Mutating a nanobody against an archaeal t-SNARE domain

The target was the t-SNARE coiled-coil homology domain-containing protein of Picrophilus oshimae: MSVRTDIENLKKQKEILEDFISKLNDAMEDAVTSINDKTDDLELNDDDEQILTEVSLLSEAVEVDMMHLLRDLEELVQGMDDMDKKFKLSK

The starting nanobody, numbered sequentially rather than by an antibody scheme, was: QVQLQESGGGLVQPGGSLRLSCAASGRKFGAYAVGWFRQAPGKGREFVASIGPGGLLSDYTDSVKGRFTISRDNAKNTMYLQMNNLKPEDTATYYCARSKTFRYRRGEEEYDHWGQGTQVTVSS

The two are predicted to dock like this:
Amino acid sequence: MSVRTDIENLKKQKEILEDFISKLNDAMEDAVTSINDKTDDLELNDDDEQILTEVSLLSEAVEVDMMHLLRDLEELVQGMDDMDKKFKLSK
Amino acid sequence: QVQLQESGGGLVQPGGSLRLSCAASGRKFGAYAVGWFRQAPGKGREFVASIGPGGLLSDYTDSVKGRFTISRDNAKNTMYLQMNNLKPEDTATYYCARSKTFRYRRGEEEYDHWGQGTQVTVSS
Repeated sequence: MSVRTDIENLKKQKEILEDFISKLNDAMEDAVTSINDKTDDLELNDDDEQILTEVSLLSEAVEVDMMHLLRDLEELVQGMDDMDKKFKLSK
Repeated sequence: QVQLQESGGGLVQPGGSLRLSCAASGRKFGAYAVGWFRQAPGKGREFVASIGPGGLLSDYTDSVKGRFTISRDNAKNTMYLQMNNLKPEDTATYYCARSKTFRYRRGEEEYDHWGQGTQVTVSS
């Protein structure tokens, strides 16, 4: 077993997470779009409009959180790669 | 049902600034991503900038990065485009648009409601 093997295993898990996040973003977009389409012609009171707006705001916030997670994982993997190469930890 | 109205266009010298506004009527403005497009004479309409419903995510075409800032005020049902360091190449009719979705997008096919446009002319 080597440091390179551990790093490669982490890279594989990051790729799986990237794919999952892509699918989650698509599903979230589909659901929110469908709700907004079906409510566009309805007579909404202020409370209804606020809830629908909050759904979209939260959906955007979830997307941002997932982007930050992926960014941090990429930085983590890059840092490990750099240290492995610099100090030849996988020999 | 939803209507979008641009304002703030005009004639300006190179290096100048303008602030465009897009007022939306109707409900649920804050539920959608919104964006700015522009069309120069003899060209197709091109993406300029877009912003998500809460203003957390935004995107710009490369030629305007660092010079233009998109923003929105959901309490006023209004979106803005602050344009600084304007260049002759920025001369176009600018359109605001509402997306079909909460995600900010570059493709004009992703937008289903459009304003009538406001003219921005940059010349010396």

All structures and outcomes here were computed, and none was confirmed by experiment.

The first mutant was Arg27His + Thr101Asn. The binder's Arg27, in CDR1, formed salt bridges with target Asp46 and Glu49, while Thr101, in CDR3, hydrogen-bonded to target Glu29 and Thr33. The prediction was that binding went down. Asn101 kept both bonds, but His27 reached only the backbone of target Asp40. The lost salt bridges may have mattered, though neither mutation was tested alone.

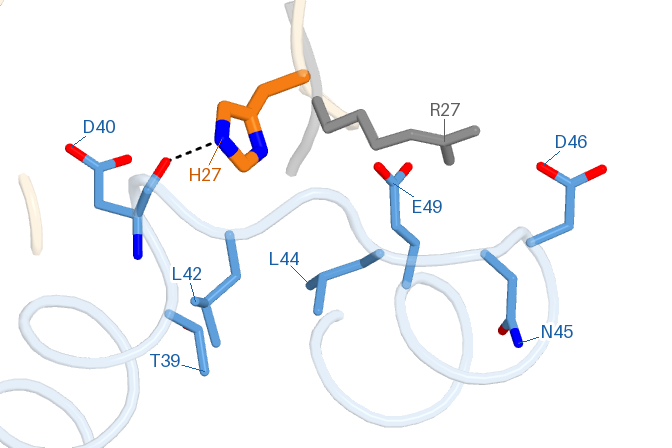
Arg27His near target Asp40, Asp46 and Glu49, with the old side chain gray, the new one orange and target residues blue. Dashes in these pictures mark polar contacts in a single prediction; some don't hold up in repeat predictions, and the text doesn't count them.

Gly52Ser added a side chain in CDR2, where glycine only grazed target Glu60. It left predicted binding about unchanged. Serine hydrogen-bonded to Glu60, but the binder's Pro53 and Leu56 lost contacts, perhaps cancelling the gain.

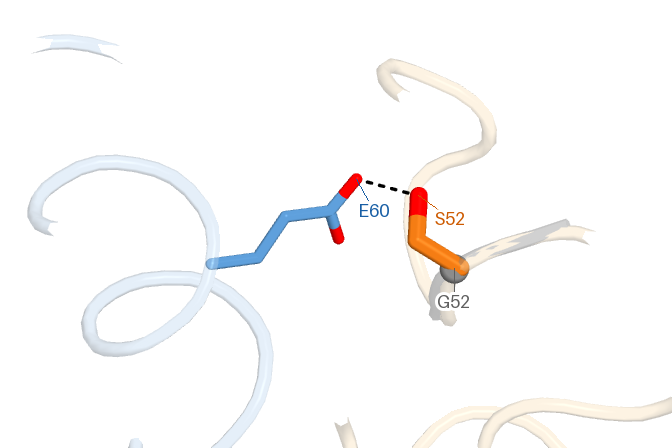
Gly52Ser beside target Glu60.

Gly52Thr replaced the same glycine beside target Glu60. Carrying it, the nanobody was a stronger predicted binder, and it became the working design. Threonine bonded to Glu60 much as serine had, again at the expense of neighbouring contacts. Its extra methyl group may have steadied the loop, but the contacts did not explain the difference.

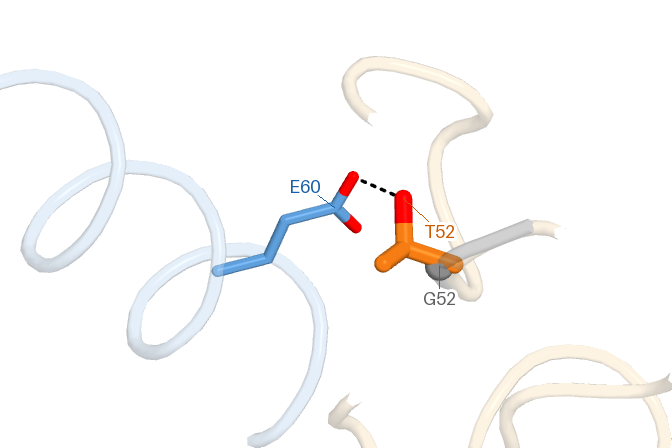
Gly52Thr beside target Glu60.

Thr52Ser + Leu56Ala shortened two CDR2 residues that touched target Glu60, with Leu56 also resting against target Val64. Here, predicted binding went down. The hydrogen bonds to Glu60 survived, but Ala56 fell short of Val64. Lost hydrophobic contact, the missing threonine methyl or both could have been responsible.

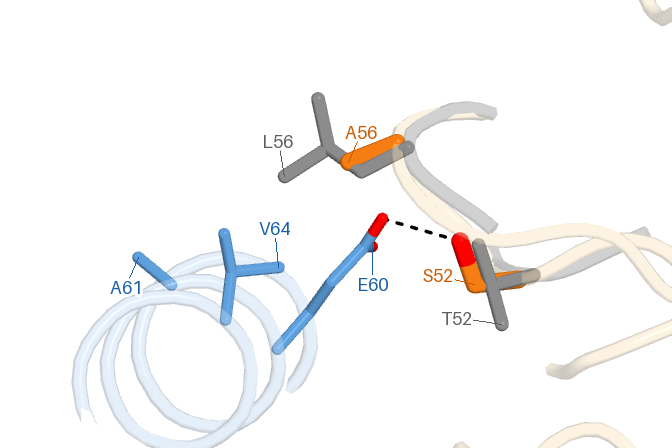
Thr52Ser + Leu56Ala with target Glu60, Ala61 and Val64.

Thr101Lys + Phe102His altered CDR3, where Thr101 bonded to target Glu29 and Phe102 lay against target Met28, Glu29, Val32, Ser59 and Glu60. The pair weakened modelled binding. Lysine lost the bond to Glu29 and formed no salt bridge in its place. Histidine bonded to Ser59 but let go of Met28 and Glu60, suggesting that a smaller, more polar ring filled this site less well.

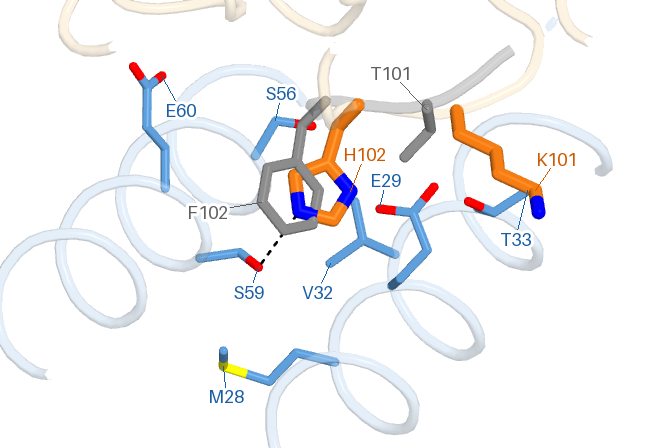
Thr101Lys + Phe102His among target Met28, Glu29, Val32, Thr33, Ser59 and Glu60.

Leu56Gly + Leu57Lys replaced the CDR2 leucines that together covered target Val64 and Met67. With these mutations, the nanobody was expected to be a far weaker binder. Gly56 kept only its backbone bond to target Glu60, and Lys57 gained a salt bridge to target Glu63 but left Met67. An exposed charge pair was probably poor compensation for uncovering hydrophobic surface.

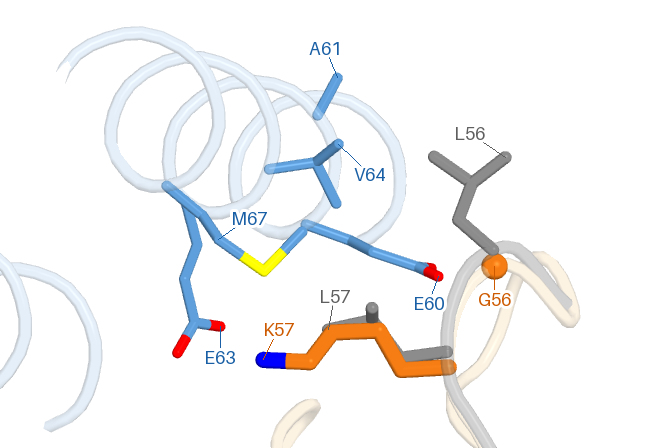
Leu56Gly + Leu57Lys near target Glu60, Glu63, Val64 and Met67.

Thr101Ser + Arg105His changed two CDR3 partners of target Glu29, held by a hydrogen bond and a salt bridge respectively. The computed verdict was that binding went up, and both mutations entered the working design. Ser101 and His105 each hydrogen-bonded to Glu29. Smaller donors may have fitted better around a glutamate already paired with the binder's Arg103, although neither mutation could be credited separately.

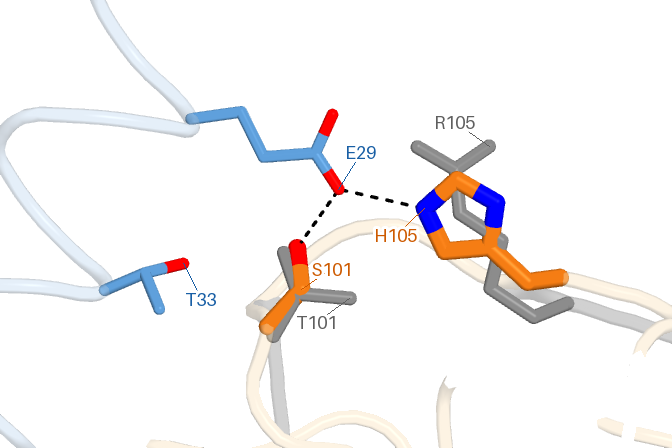
Thr101Ser + Arg105His with target Glu29 and Thr33.

Gly54Ala added a methyl group to a CDR2 residue whose backbone bonded to target Glu60. This made little difference to predicted binding. The bond persisted, as suited a contact that needed no side chain. Farther away, the binder's Lys28 lost its salt bridge to target Asp40 without evident cost.

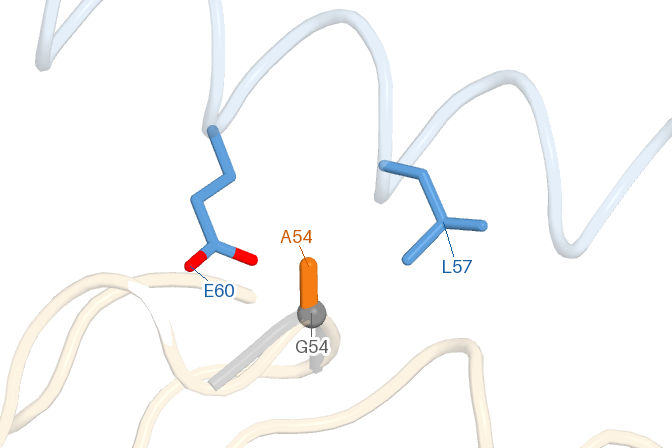
Gly54Ala near target Leu57 and Glu60.

Lys28Trp + Tyr32Phe came next, in CDR1. Lys28 made polar contacts with target Asn36, Thr39, Asp40 and Glu49 and lay along Leu44 and Leu52, while Tyr32 bonded to target Asn36 and Asp40. The mutant was predicted to bind more weakly than the working design. Trp28 touched only Glu49, Phe32 lost both hydrogen bonds, and the binder's Arg27 shed several contacts. A bulky ring probably could not reproduce the reach and bonding of lysine.

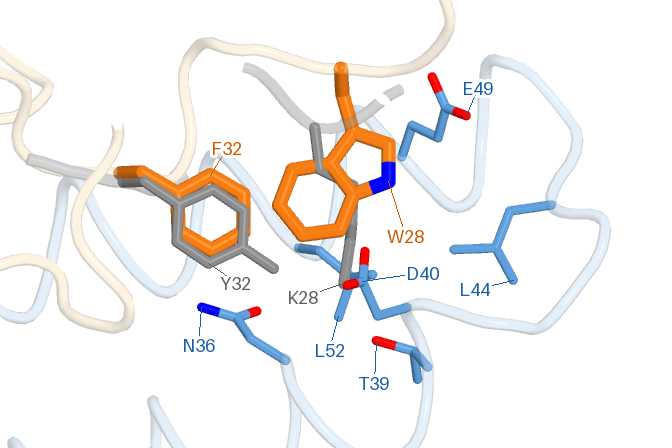
Lys28Trp + Tyr32Phe among target Asn36, Thr39, Asp40, Leu44, Glu49 and Leu52.

Thr52Ile + Ser101Asp removed the hydroxyls that bonded to target Glu60 and Glu29, respectively. The prediction was that binding fell steeply. No reliable arrangement of the complex emerged, so there were no new contacts to read. Aspartate plausibly repelled Glu29, and isoleucine offered Glu60 no side-chain donor, but their shares of the loss were unknown.

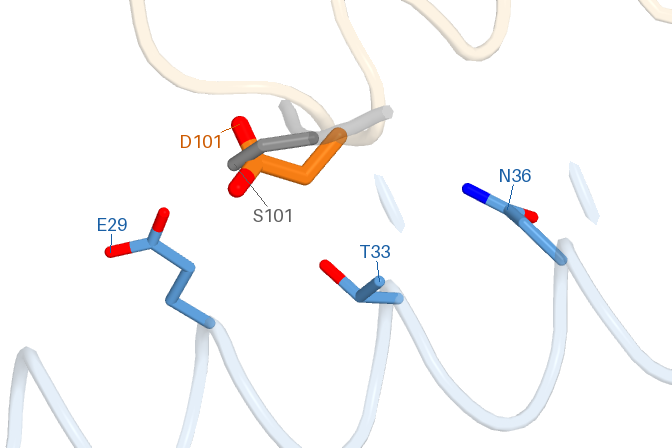
Ser101Asp with target Glu29, Thr33 and Asn36.

Phe102Tyr + Tyr104Ile changed the CDR3 ring lying across target Met28, Glu29, Val32, Ser56, Ser59 and Glu60, along with a residue that had no lasting target contact. The pair strengthened predicted binding and joined the working design. Tyr102 kept much of the footprint, apart from Met28 and Ser56, and Ile104 also stayed clear of the target. These contacts did not account for the gain, which could have come from either mutation.

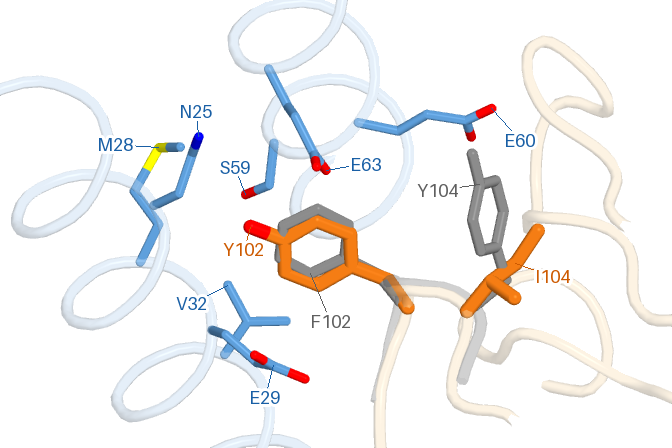
Phe102Tyr + Tyr104Ile near target Met28, Glu29, Val32, Ser59 and Glu60.

Thr52Gly restored the original CDR2 residue, removing the threonine that bonded to target Glu60. Carrying it, the nanobody was predicted to bind about as well as the working design, which kept threonine. The binder's Pro53 and Leu56 regained contacts, perhaps making up for the lost bond. Threonine's earlier advantage thus seemed to depend on the rest of the sequence.

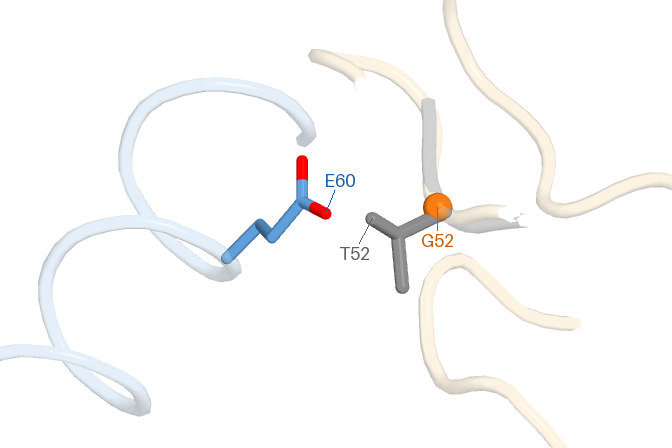
Thr52Gly beside target Glu60.

Ser101Leu replaced the CDR3 serine bonded to target Glu29. The computed call this time was that binding went down. Leucine leaned against target Glu29 and Thr33 but could not donate a hydrogen bond. Since this mutation stood alone, it suggested that leucine's added contact did not repay the loss of the hydroxyl.

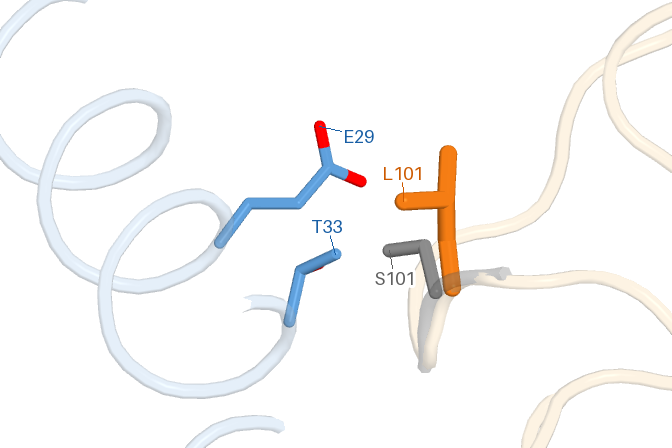
Ser101Leu with target Glu29 and Thr33.

Gly30Ile + Ser101Phe enlarged a CDR1 glycine that skimmed target Thr53 and Leu57, and the same serine at target Glu29. Together they left expected binding about level and were not kept. Ile30 settled against Thr53 and Leu57. Phe101 touched Glu29 and Thr33 without a hydrogen bond, and the binder's Arg103 lost its salt bridge to Glu29. A hydrophobic gain in CDR1 may have offset polar losses in CDR3.

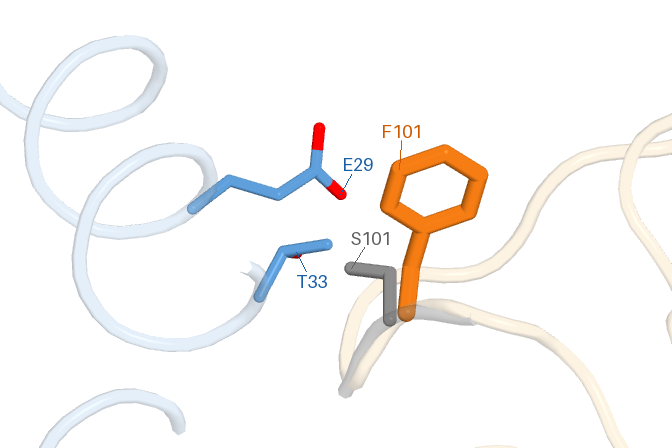
Ser101Phe with target Glu29 and Thr33.

Arg27Leu + Tyr32Phe removed the CDR1 groups that formed salt bridges with target Asp46 and Glu49 and a hydrogen bond with target Asp40. In the model, this mutant was much the same binder as the working design, which was retained. Leu27 made no lasting contact, Phe32 still touched target Asn36, and the binder's Lys28 shifted its bonds to the backbone of target Thr39 and Asp40. Arg27's salt bridges therefore looked dispensable here, casting doubt on their part in the Arg27His + Thr101Asn result. Tolerance of Phe32 also pointed to Trp28 as the likelier cause of the loss with Lys28Trp + Tyr32Phe.

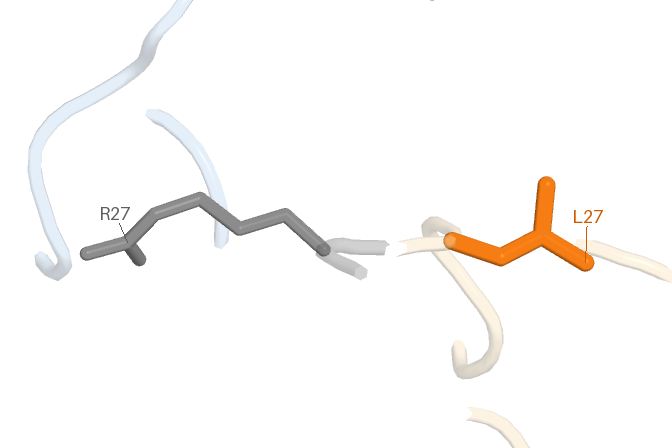
Arg27Leu, with the old binder overlaid on the new pose and no target residue near enough to draw.

Leu56Met + His113Gly changed the CDR2 leucine against target Glu60 and Val64, and a CDR3 histidine that only brushed target Asp40. The prediction was that binding stayed flat, and the working design stood. Met56 preserved leucine's contacts and added target Ala61, while Gly113 had no steady partner. Methionine seemed an adequate hydrophobic substitute, and the histidine apparently contributed little.

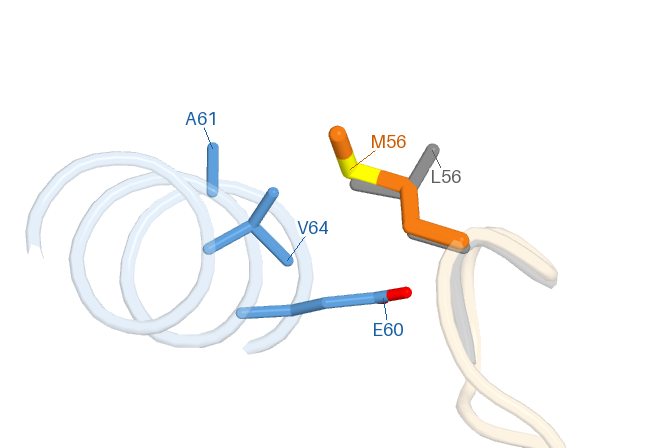
Leu56Met with target Glu60, Ala61 and Val64.

The best design overall carried Gly52Thr + Thr101Ser + Phe102Tyr + Tyr104Ile + Arg105His. It was predicted to bind far better than the starting nanobody, with a confidently modelled interface.

Its sequence was: QVQLQESGGGLVQPGGSLRLSCAASGRKFGAYAVGWFRQAPGKGREFVASITPGGLLSDYTDSVKGRFTISRDNAKNTMYLQMNNLKPEDTATYYCARSKSYRIHRGEEEYDHWGQGTQVTVSS

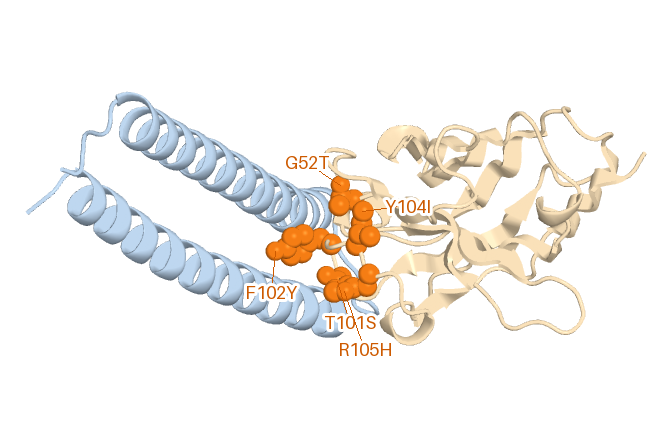
The final complex, with the target pale blue, the binder pale orange and side chains that differ from the start as orange spheres.

The predictions favored a binder that met this acidic, largely helical surface with hydrogen-bond donors while covering its hydrophobic patches. At target Glu29, they favored a small hydroxyl at binder position 101, accompanied by Arg103 and His105. Beside it, position 102 suited a large aromatic ring over target Val32 and Ser59, with tyrosine there and isoleucine at 104 faring best as a pair. Target Glu60 was held by the CDR2 backbone and Thr52, though glycine could later stand in for the threonine. Target Val64 and Met67 called for sizeable hydrophobic side chains, leucine or methionine at 56 and leucine at 57. In CDR1, the long, flexible Lys28 appeared to matter more than Arg27's charge or Tyr32's hydroxyl.

The predictions argued against leucine at 101. On the less certain evidence of paired mutations, they also argued against shrinking 56, placing a charge at 57 or 101, and putting tryptophan at 28, isoleucine at 52 or histidine at 102.